Fitting a nanobody to the helix and strand edge of a Nocardioides DUF5655 protein

The chemical problem at this site on the Nocardioides DUF5655 domain-containing protein was how to cover a mixed surface. A helix presents acidic and basic side chains alongside small nonpolar ones, and next to it lies a valine-rich strand with backbone groups available for hydrogen bonding. A binder has to bury the greasy parts without stranding the polar ones away from water. All structures and outcomes here were computed, so the binding verdicts are predictions with no affinity measurement behind them.

Target sequence: MTGSVDEFFDGDPTARQIHDRLVGEFTAVEGVVVHVSRSQVAYRLGRTFAIEWRPGRYLRSEVPLVLSLPLRQRLESTRFKQVVQVARGTWMHHLELRSAAEVDDEVRRWIRLARGQAQEPRT

Starting nanobody (VHH): QVQLQESGGGLVQPGGSLRLSCAASGSISSLDLMGWYRQPPGKQREWVATIFRSGTLTYADSVKGRFAISRDNAKNTVYLQMNDLKPEDTAVYYCNALKNGRVSWGQGTQVTVSS

Here is the predicted structure of the unmutated complex.
């Protein structure tokens, strides 16, 4: 069942605190569409540019929140748990976030990069 | 879609206060969130504050302790109280709202902090 962004984080205060640090970047530009499902919150500008999901709701995981960012290139950072090519020209970067303090300027720059690329024509 | 109109901008001296209003065309009690953003001269739009449907409030570090977001559901209006204003707060201020997965924006109101 689809719910609100607010309801998605009910009952998980750590995930909520992390999300609160991220949401300003997700919704900062015109045309963003937000899609909430049971498993995730997806942010789109034509294409999806960010996904939030809570592995502990469905798996044995202590990670409060995962931020997944599709990008045209593979970024080199040890902060990503996993980087997977999910389509030609698309690399999904999975960032585990365990506290609000981990949402820093680098994470915000990655969100802005993914958001900007979602609006670009594909080559 | 929700129509939004900001008001309350103006010229104010450093250290002064100003209250911005964002009037919505419909009930704000059903919106997922409403927020304030600002665009300083020559810079990109940056986040200022968010109020969630639950009443939870969040602020950018640069305004925490000086700005307060609030709402009046009966008037379908969200406010931004800005205190201890500084020249770097000069910007066009925008409100937005999230409803049914769609983000709507107001037209903006100019705030100028200058002596």
């Amino acid at each position: 069942m689809t719910g609100s962004v607010d309801e998605f984080f009910d009952g998980d205060p750590t995930a909520r605190q992390i999300h609160d640090r991220l949401v300003g970047e997700f919704t900062a530009v015109e045309g963003v569409v937000v899609h909430v499902s049971r498993s995730q919150v997806a942010y789109r500008l034509g294409r999806t540019f960010a996904i939030e999901w809570r592995p502990g709701r469905y798996l044995r995981s202590e990670v409060p929140l995962v931020l997944s960012l599709p990008l045209r290139q593979r970024l080199e950072s040890t902060r990503f748990k996993q980087v997977v090519q999910v389509a030609r020209g698309t690399w999904m970067h999975h960032l585990e976030l365990r506290s609000a303090a981990e949402v820093d300027d680098e994470v915000r720059r990655w969100i802005r990069l993914a958001r900007g690329q979602a609006q670009e024509p594909r080559t | 879609q929700v129509q939004l109109q900001e008001s309350g901008g103006g010229l104010v001296q450093p250290g002064g206060s100003l209250r911005l209003s964002c009037a919505a065309s419909g009930s704000i009690s059903s919106l997922d969130l409403m927020g304030w953003y600002r665009q300083p001269p020559g810079k990109q739009r940056e986040w200022v504050a968010t109020i969630f449907r639950s009443g939870t409030l969040t602020y950018a570090d640069s305004v925490k302790g000086r700005f307060a977001i609030s709402r009046d559901n009966a008037k379908n209006t969200v406010y931004l109280q800005m205190n201890d204003l500084k020249p770097e707060d000069t910007a066009v201020y925008y409100c937005n709202a999230l409803k049914n997965g769609r983000v709507s924006w107001g037209q903006g109101t100019q705030v100028t902090v200058s002596s």

Residues are numbered sequentially along each chain, not by an antibody scheme. In the starting model, the nanobody's framework residues Y37, W47 and W105 covered target G24 and the stretch from T27 to E30. CDR1 reached target S4, CDR2 lay against the helix around target D20, and CDR3 ran from target T27 to V34. A script chose the swaps, and each mutant was compared with the parent, meaning the best design up to that point. Swaps always refer to nanobody residues.

The outcome of D32→Y + R53→L + N96→G was a predicted loss of binding. In the parent, D32 in CDR1 rested against target S4, R53 in CDR2 grazed target S4 and E7, and N96 in CDR3 hydrogen bonded to the backbone of target T27. The mutant could not be placed reliably, so its contacts were unknown. Glycine has no side chain to make the N96 bond and tyrosine is much bulkier than aspartate, but no single swap could be blamed.

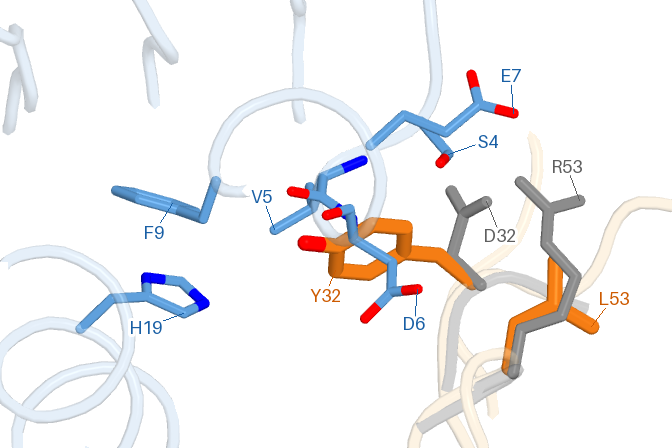
D32→Y and R53→L laid onto the parent's pose near target S4, V5, D6 and E7, with old side chains in gray, new ones in orange and target residues in blue. In every panel, a dashed line is a polar contact in that particular model; some don't hold up in repeat predictions, and the text doesn't count them.

For R53→T alone, the computed verdict was neutral. Threonine gave up the arginine's faint contact with target S4 and E7. Elsewhere, the nanobody's F52 picked up target R16, while its Y37 lost a hydrogen bond to the backbone of target T27. An arginine near a glutamate can look important, but this one apparently contributed little. The parent stayed.

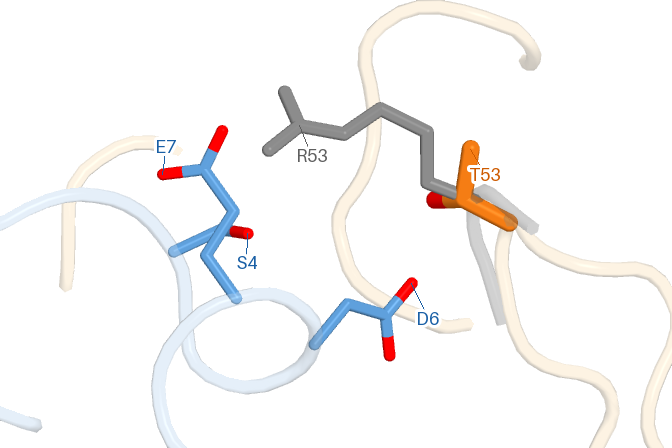
R53→T near target S4, D6 and E7.

R53→A was expected to leave the complex about as stable as before. Alanine made no lasting contact with the target either. Since it removed nearly the whole side chain, it strengthened the inference that position 53 needed neither length nor positive charge.

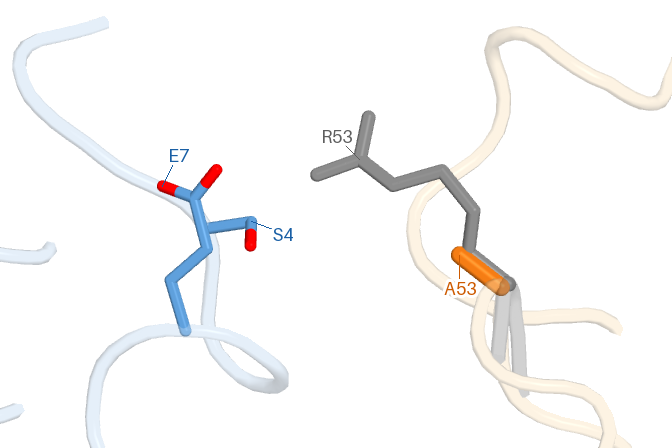
R53→A near target S4 and E7.

S54→A + L98→E + G101→L gave a large predicted loss of binding. S54 in CDR2 had only brushed target D6 and R16. In CDR3, L98 had leaned on target V34, and G101 had formed a backbone-to-backbone hydrogen bond with that same valine. No trustworthy pose emerged for the mutant. Putting a carboxylate against a valine, or a bulky residue in place of a loop glycine, could each be costly, though their effects were not separated.

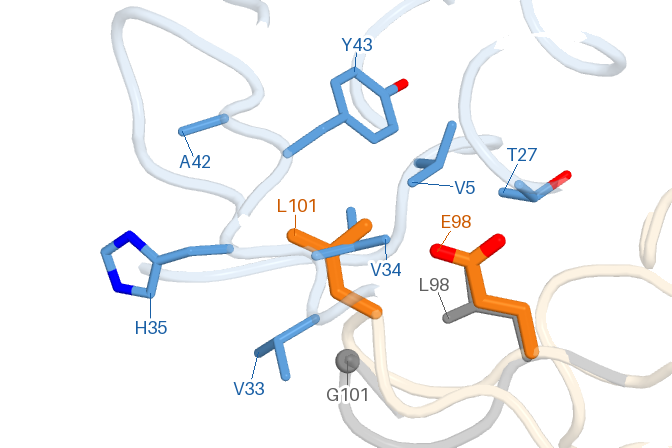
G101→L and L98→E laid onto the parent's pose near target V33, V34 and H35.

The CDR1 mutant D32→E + L33→F + M34→T was predicted to stabilize binding. E32 kept the contact with target S4 and added a hydrogen bond to the backbone of target V5, plausibly because its extra methylene let the carboxylate reach an NH at the start of that helix. L33 had just skimmed target V23, whereas the larger F33 ring settled against both V23 and T27. Position 34 had no persistent target contact before or after. The nanobody's W105 also gained a hydrogen bond to the backbone of target V29. The credit belonged to the set, and all three swaps went into the new parent.

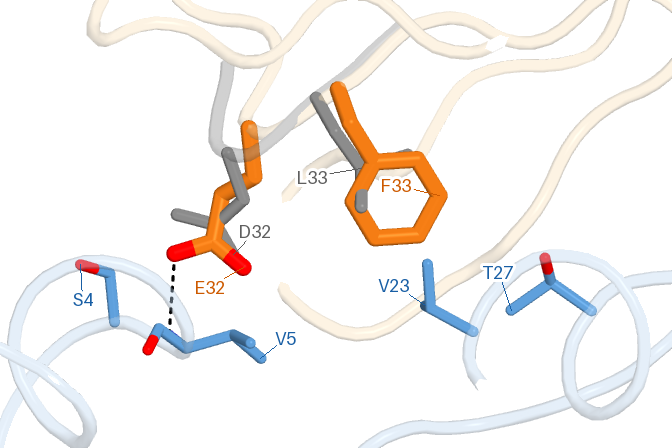
D32→E and L33→F with target S4, V5, V23 and T27.

N100→G was expected to make little difference to the complex. Neither residue at this CDR3 position held on to the target, so removing the amide cost no interaction, and any added loop flexibility brought no evident benefit. N100 was retained.

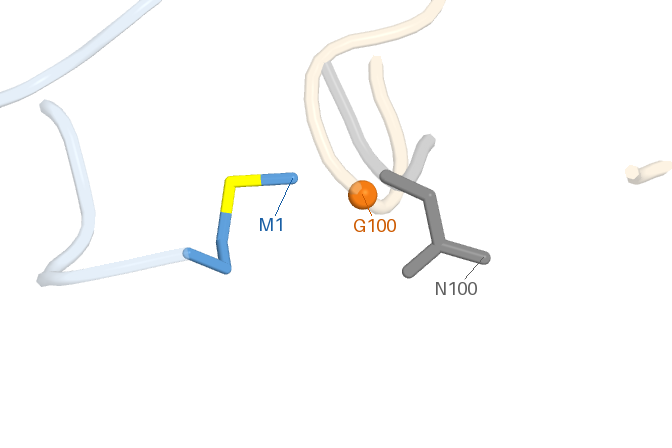
N100→G near target M1.

The predicted result of S54→T + L98→I + V103→T was much weaker binding. In the parent, S54 made glancing contact with target D6 and R16, and L98 sat against target V34. V103 in CDR3 touched target T27 and V32, and its backbone hydrogen bonded to that of V32. The mutant's pose was too uncertain to read. These swaps looked conservative, but isoleucine moves a branch next to the backbone and threonine puts a hydroxyl where valine had a methyl. Either might have disturbed the fit of CDR3, and the swap at 54 could not be excluded.

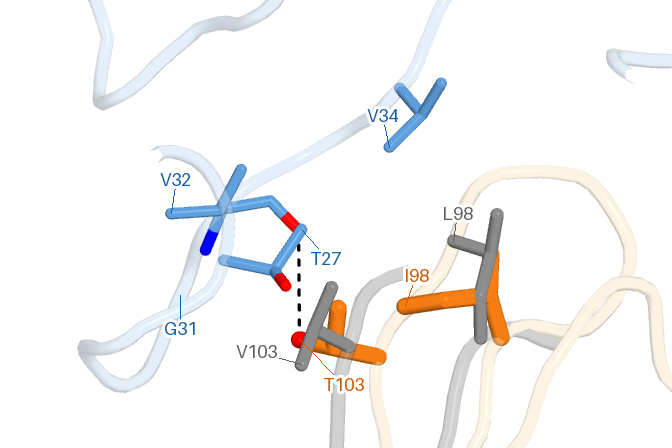
V103→T and L98→I near target T27, G31, V32 and V34.

For L31→I, the computed verdict was stabilizing. Neither side chain at this CDR1 position made a regular contact with the target. The model even lost the packing of the nanobody's V103 against target V32 and the bond from its W105 to the target V29 backbone, so the contacts did not explain the gain. An effect on the shape of CDR1 was possible, but only a guess. I31 was carried forward.

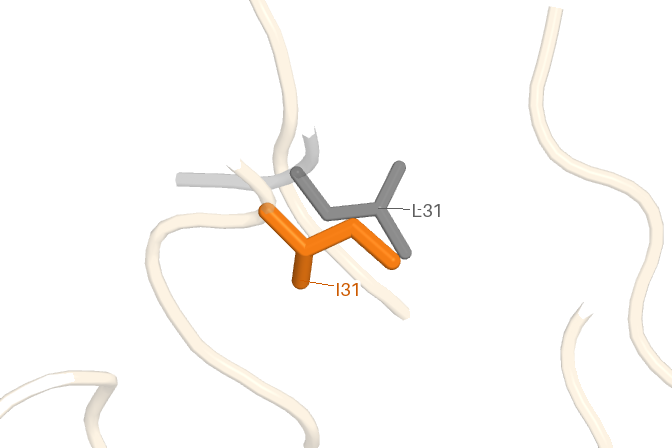
L31→I, with no target residue close enough to be drawn.

S54→D was expected to strengthen the complex. The serine had been only in marginal contact with target R16, and the aspartate formed a salt bridge with it. The likely explanation was simple: CDR2 already held a short side chain near an arginine, and a negative charge turned that proximity into an attraction. This mutant became the parent.

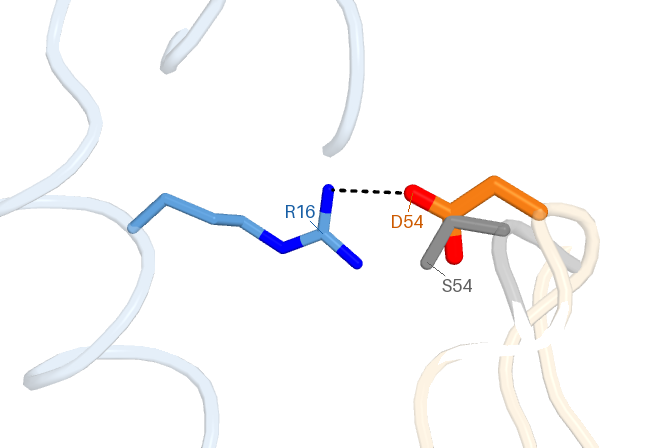
S54→D with target R16.

N100→G came up again on this updated parent, and the predicted outcome was once more no real change in binding. Neither asparagine nor glycine engaged the target, so the intervening swaps in CDR1 and CDR2 had apparently not given this side chain a role.

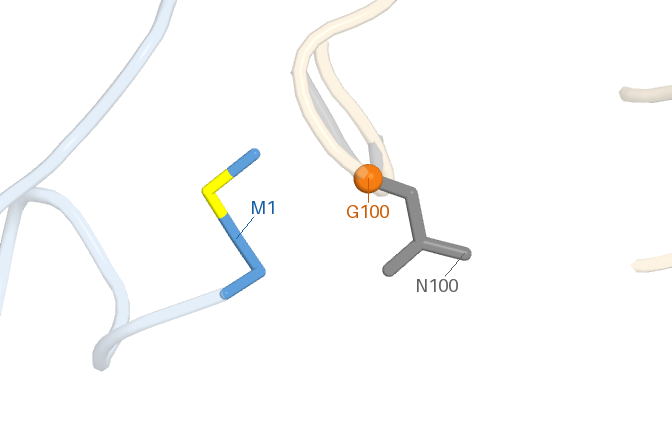
N100→G in the updated parent, near target M1.

The modelled verdict on S30→N was neutral. This CDR1 position had no stable target contact with either serine or asparagine. Exchanging one small polar group for another away from the interface presumably changed little, and S30 stayed.

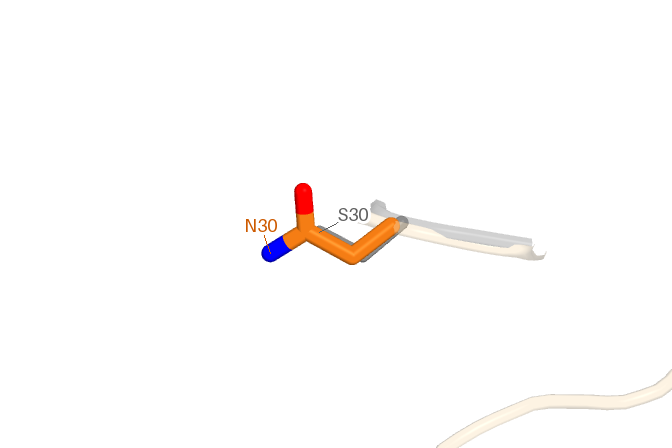
S30→N, with no target residue near enough to appear.

N96→S was expected to weaken the complex severely. The asparagine had hydrogen bonded to the backbone of target T27, and serine made no sustained contact at all. Serine can donate a hydrogen bond too, but its shorter side chain probably could not span the gap. Because this was a single swap, it tied a large predicted loss to N96, one of the residues replaced in the first mutant.

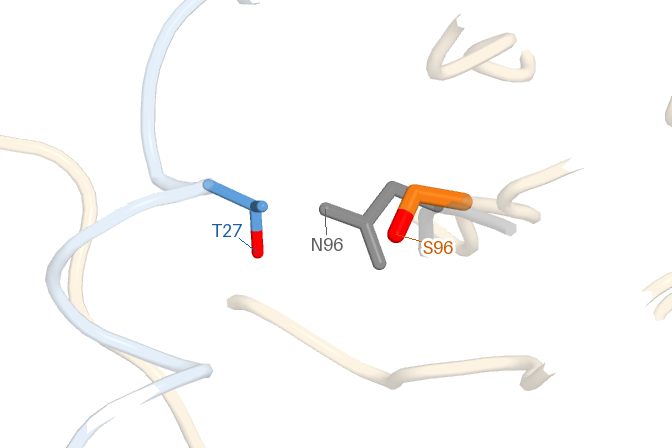
N96→S with target T27.

D54→P + L98→I + N100→T led to a large computed loss of binding. Proline removed the salt bridge to target R16, I98 still touched target V34 as leucine had, and T100 remained out of contact. Other things shifted too: the nanobody's R53 came close to the like-charged target R16, and its framework D61 lost a salt bridge with target R21. New contacts from F52 to target V5 and from T58 to the target D20 backbone did not compensate. The poorer charge pairing, perhaps with a CDR2 reshaped by proline, was a plausible cause, but the other two swaps were not cleared.

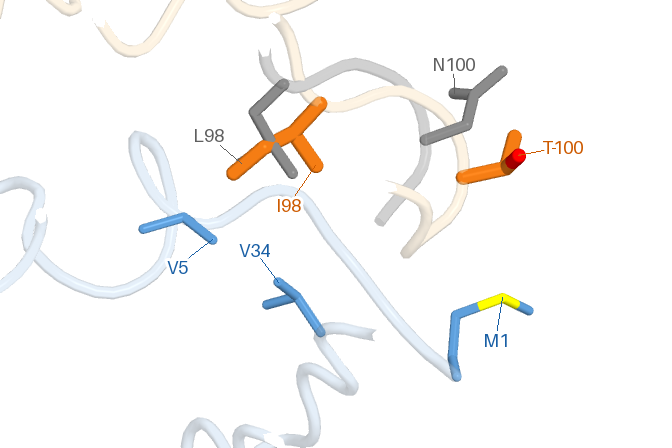
L98→I and N100→T near target M1, V5 and V34.

F52→I was judged strongly destabilizing in the prediction. The phenylalanine in CDR2 had spanned target D20 and V23, while isoleucine reached only D20. The nanobody's D61 also ended up near target D105, an unfavorable pairing of acids. Being hydrophobic was evidently not enough here, and the ring's reach and flat face were probably needed to cover V23.

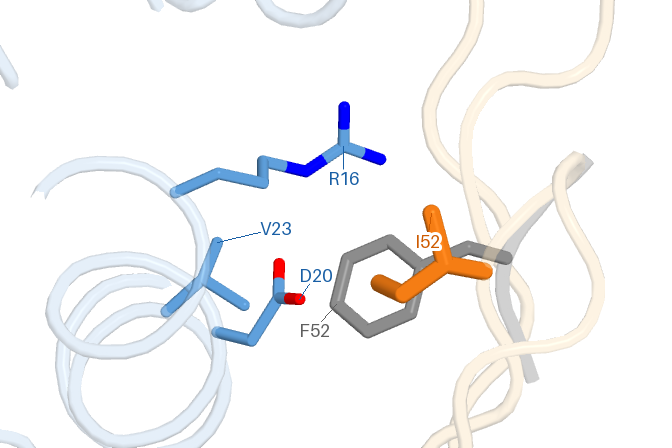
F52→I with target R16, D20 and V23.

G101→S was expected to weaken the complex. Serine kept the backbone-to-backbone hydrogen bond with target V34 and even added a side-chain bond to the V34 backbone, so the contacts alone did not account for the loss. Glycine can adopt backbone angles and fit spaces that other residues find difficult, and CDR3 may have depended on that. This would also fit the earlier mutant containing G101→L. The glycine was kept.

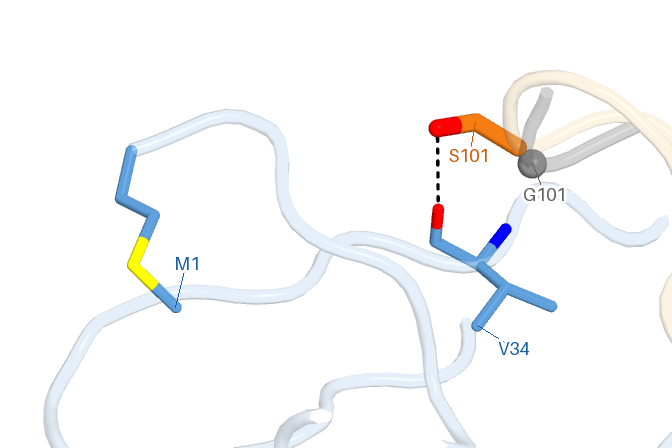
G101→S with target M1 and V34.

The outcome of T58→S was essentially no change in predicted binding. Like the threonine, the serine at this CDR2 position lay against target D20, and it added a hydrogen bond to that residue's backbone. The bond may have been offset by the missing methyl, or may have been worth little in competition with water. The parent kept T58.

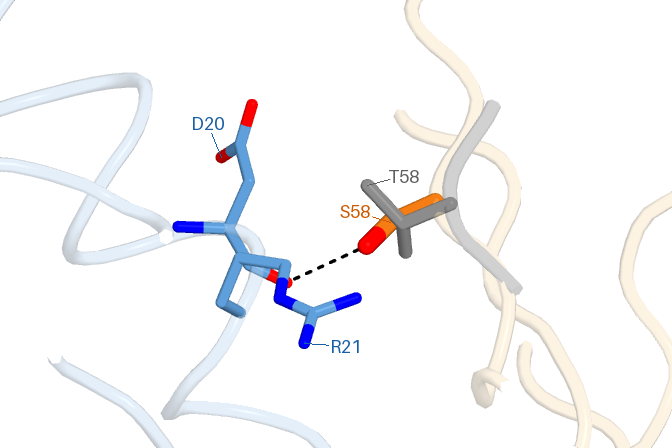
T58→S with target D20 and R21.

For E32→S, the computed verdict was strongly destabilizing. The glutamate had nestled against target S4 and hydrogen bonded to the backbone of target V5, despite lying near the like-charged target D6. Serine only skimmed those residues, and a new contact between the nanobody's F52 and target R16 did not make up for it. The backbone bond and packing appeared to be worth more than relief from the repulsion.

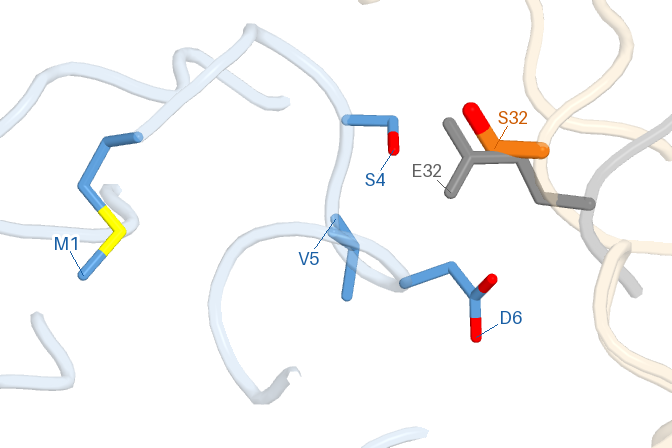
E32→S with target S4, V5 and D6.

E32→N was also expected to weaken the complex greatly. Asparagine offered a hydrogen bond acceptor without a negative charge, yet it lost the bond to target V5 and made only fleeting contact with S4, V5 and D6. The original aspartate, of similar length, had not made that bond either. Together these suggested that reach mattered, though the separate value of glutamate's charge remained unknown.

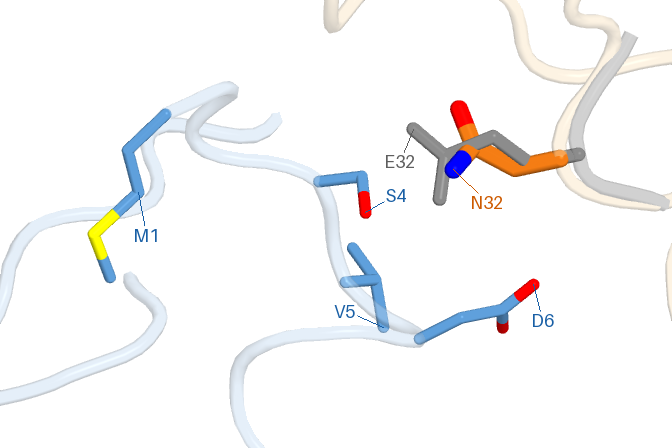
E32→N with target S4, V5 and D6.

F33→T + N96→K + G101→D produced a large predicted loss of binding. In the parent, F33 covered target V23, N96 bonded to the target T27 backbone, and G101 paired with the target V34 backbone. The mutant had no dependable pose. It shrank an aromatic contact and put charges at two positions that had already proved sensitive, so there were several possible causes and no way to choose among them.

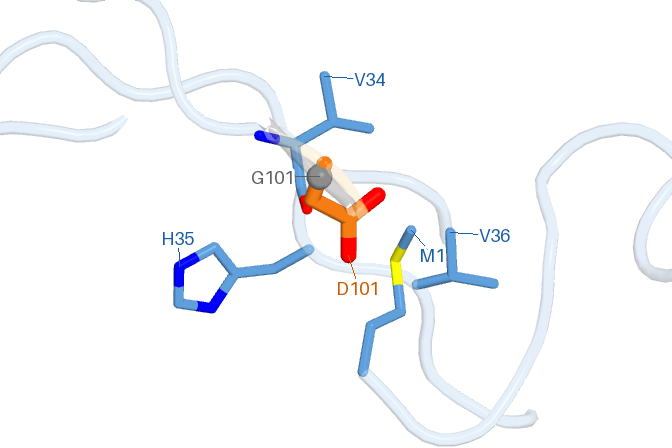
G101→D laid onto the parent's pose near target V34, H35 and V36.

The best design overall was the parent established by S54→D, carrying L31→I + D32→E + L33→F + M34→T + S54→D relative to the start. It was predicted to bind far better than the starting nanobody, and its interface was modelled with confidence.

Final sequence: QVQLQESGGGLVQPGGSLRLSCAASGSISSIEFTGWYRQPPGKQREWVATIFRDGTLTYADSVKGRFAISRDNAKNTVYLQMNDLKPEDTAVYYCNALKNGRVSWGQGTQVTVSS

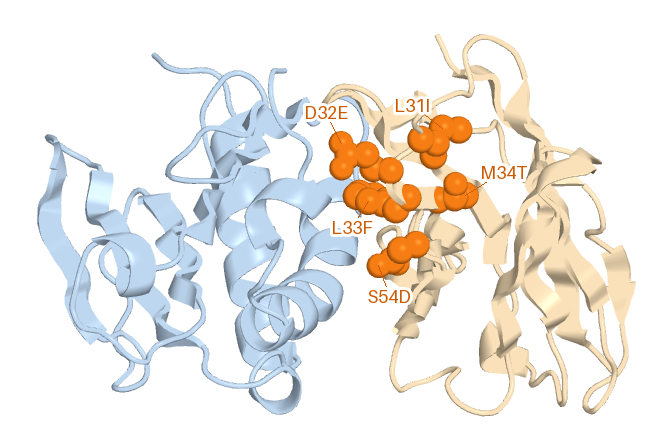
The whole final complex, with the target in pale blue, the nanobody in pale orange and the side chains that differ from the start as orange spheres.

For this target, the predictions favored polar side chains of the right length to reach the target's backbone: glutamate at nanobody position 32 for target V5, and asparagine at 96 for target T27. They favored aspartate at 54 opposite target R16, phenylalanine at 52 across target D20 and V23, and glycine at 101 against target V34. F33 also covered target V23, though it was only ever tested alongside other swaps, as were the nonpolar L98 and V103. I31 helped for reasons the contacts did not reveal.

The nanobody's unmutated Y37, W47 and W105 covered target G24 and T27 to E30 in the final model, while its D61 and the backbone of its Y59 engaged target R21. Positions 30, 53, 58 and 100 tolerated the single swaps tried there. The predictions argued against shortening 32 or 96, removing the ring at 52, or adding a side chain at 101, and they gave no reason to assume that an extra hydrogen bond would by itself improve binding.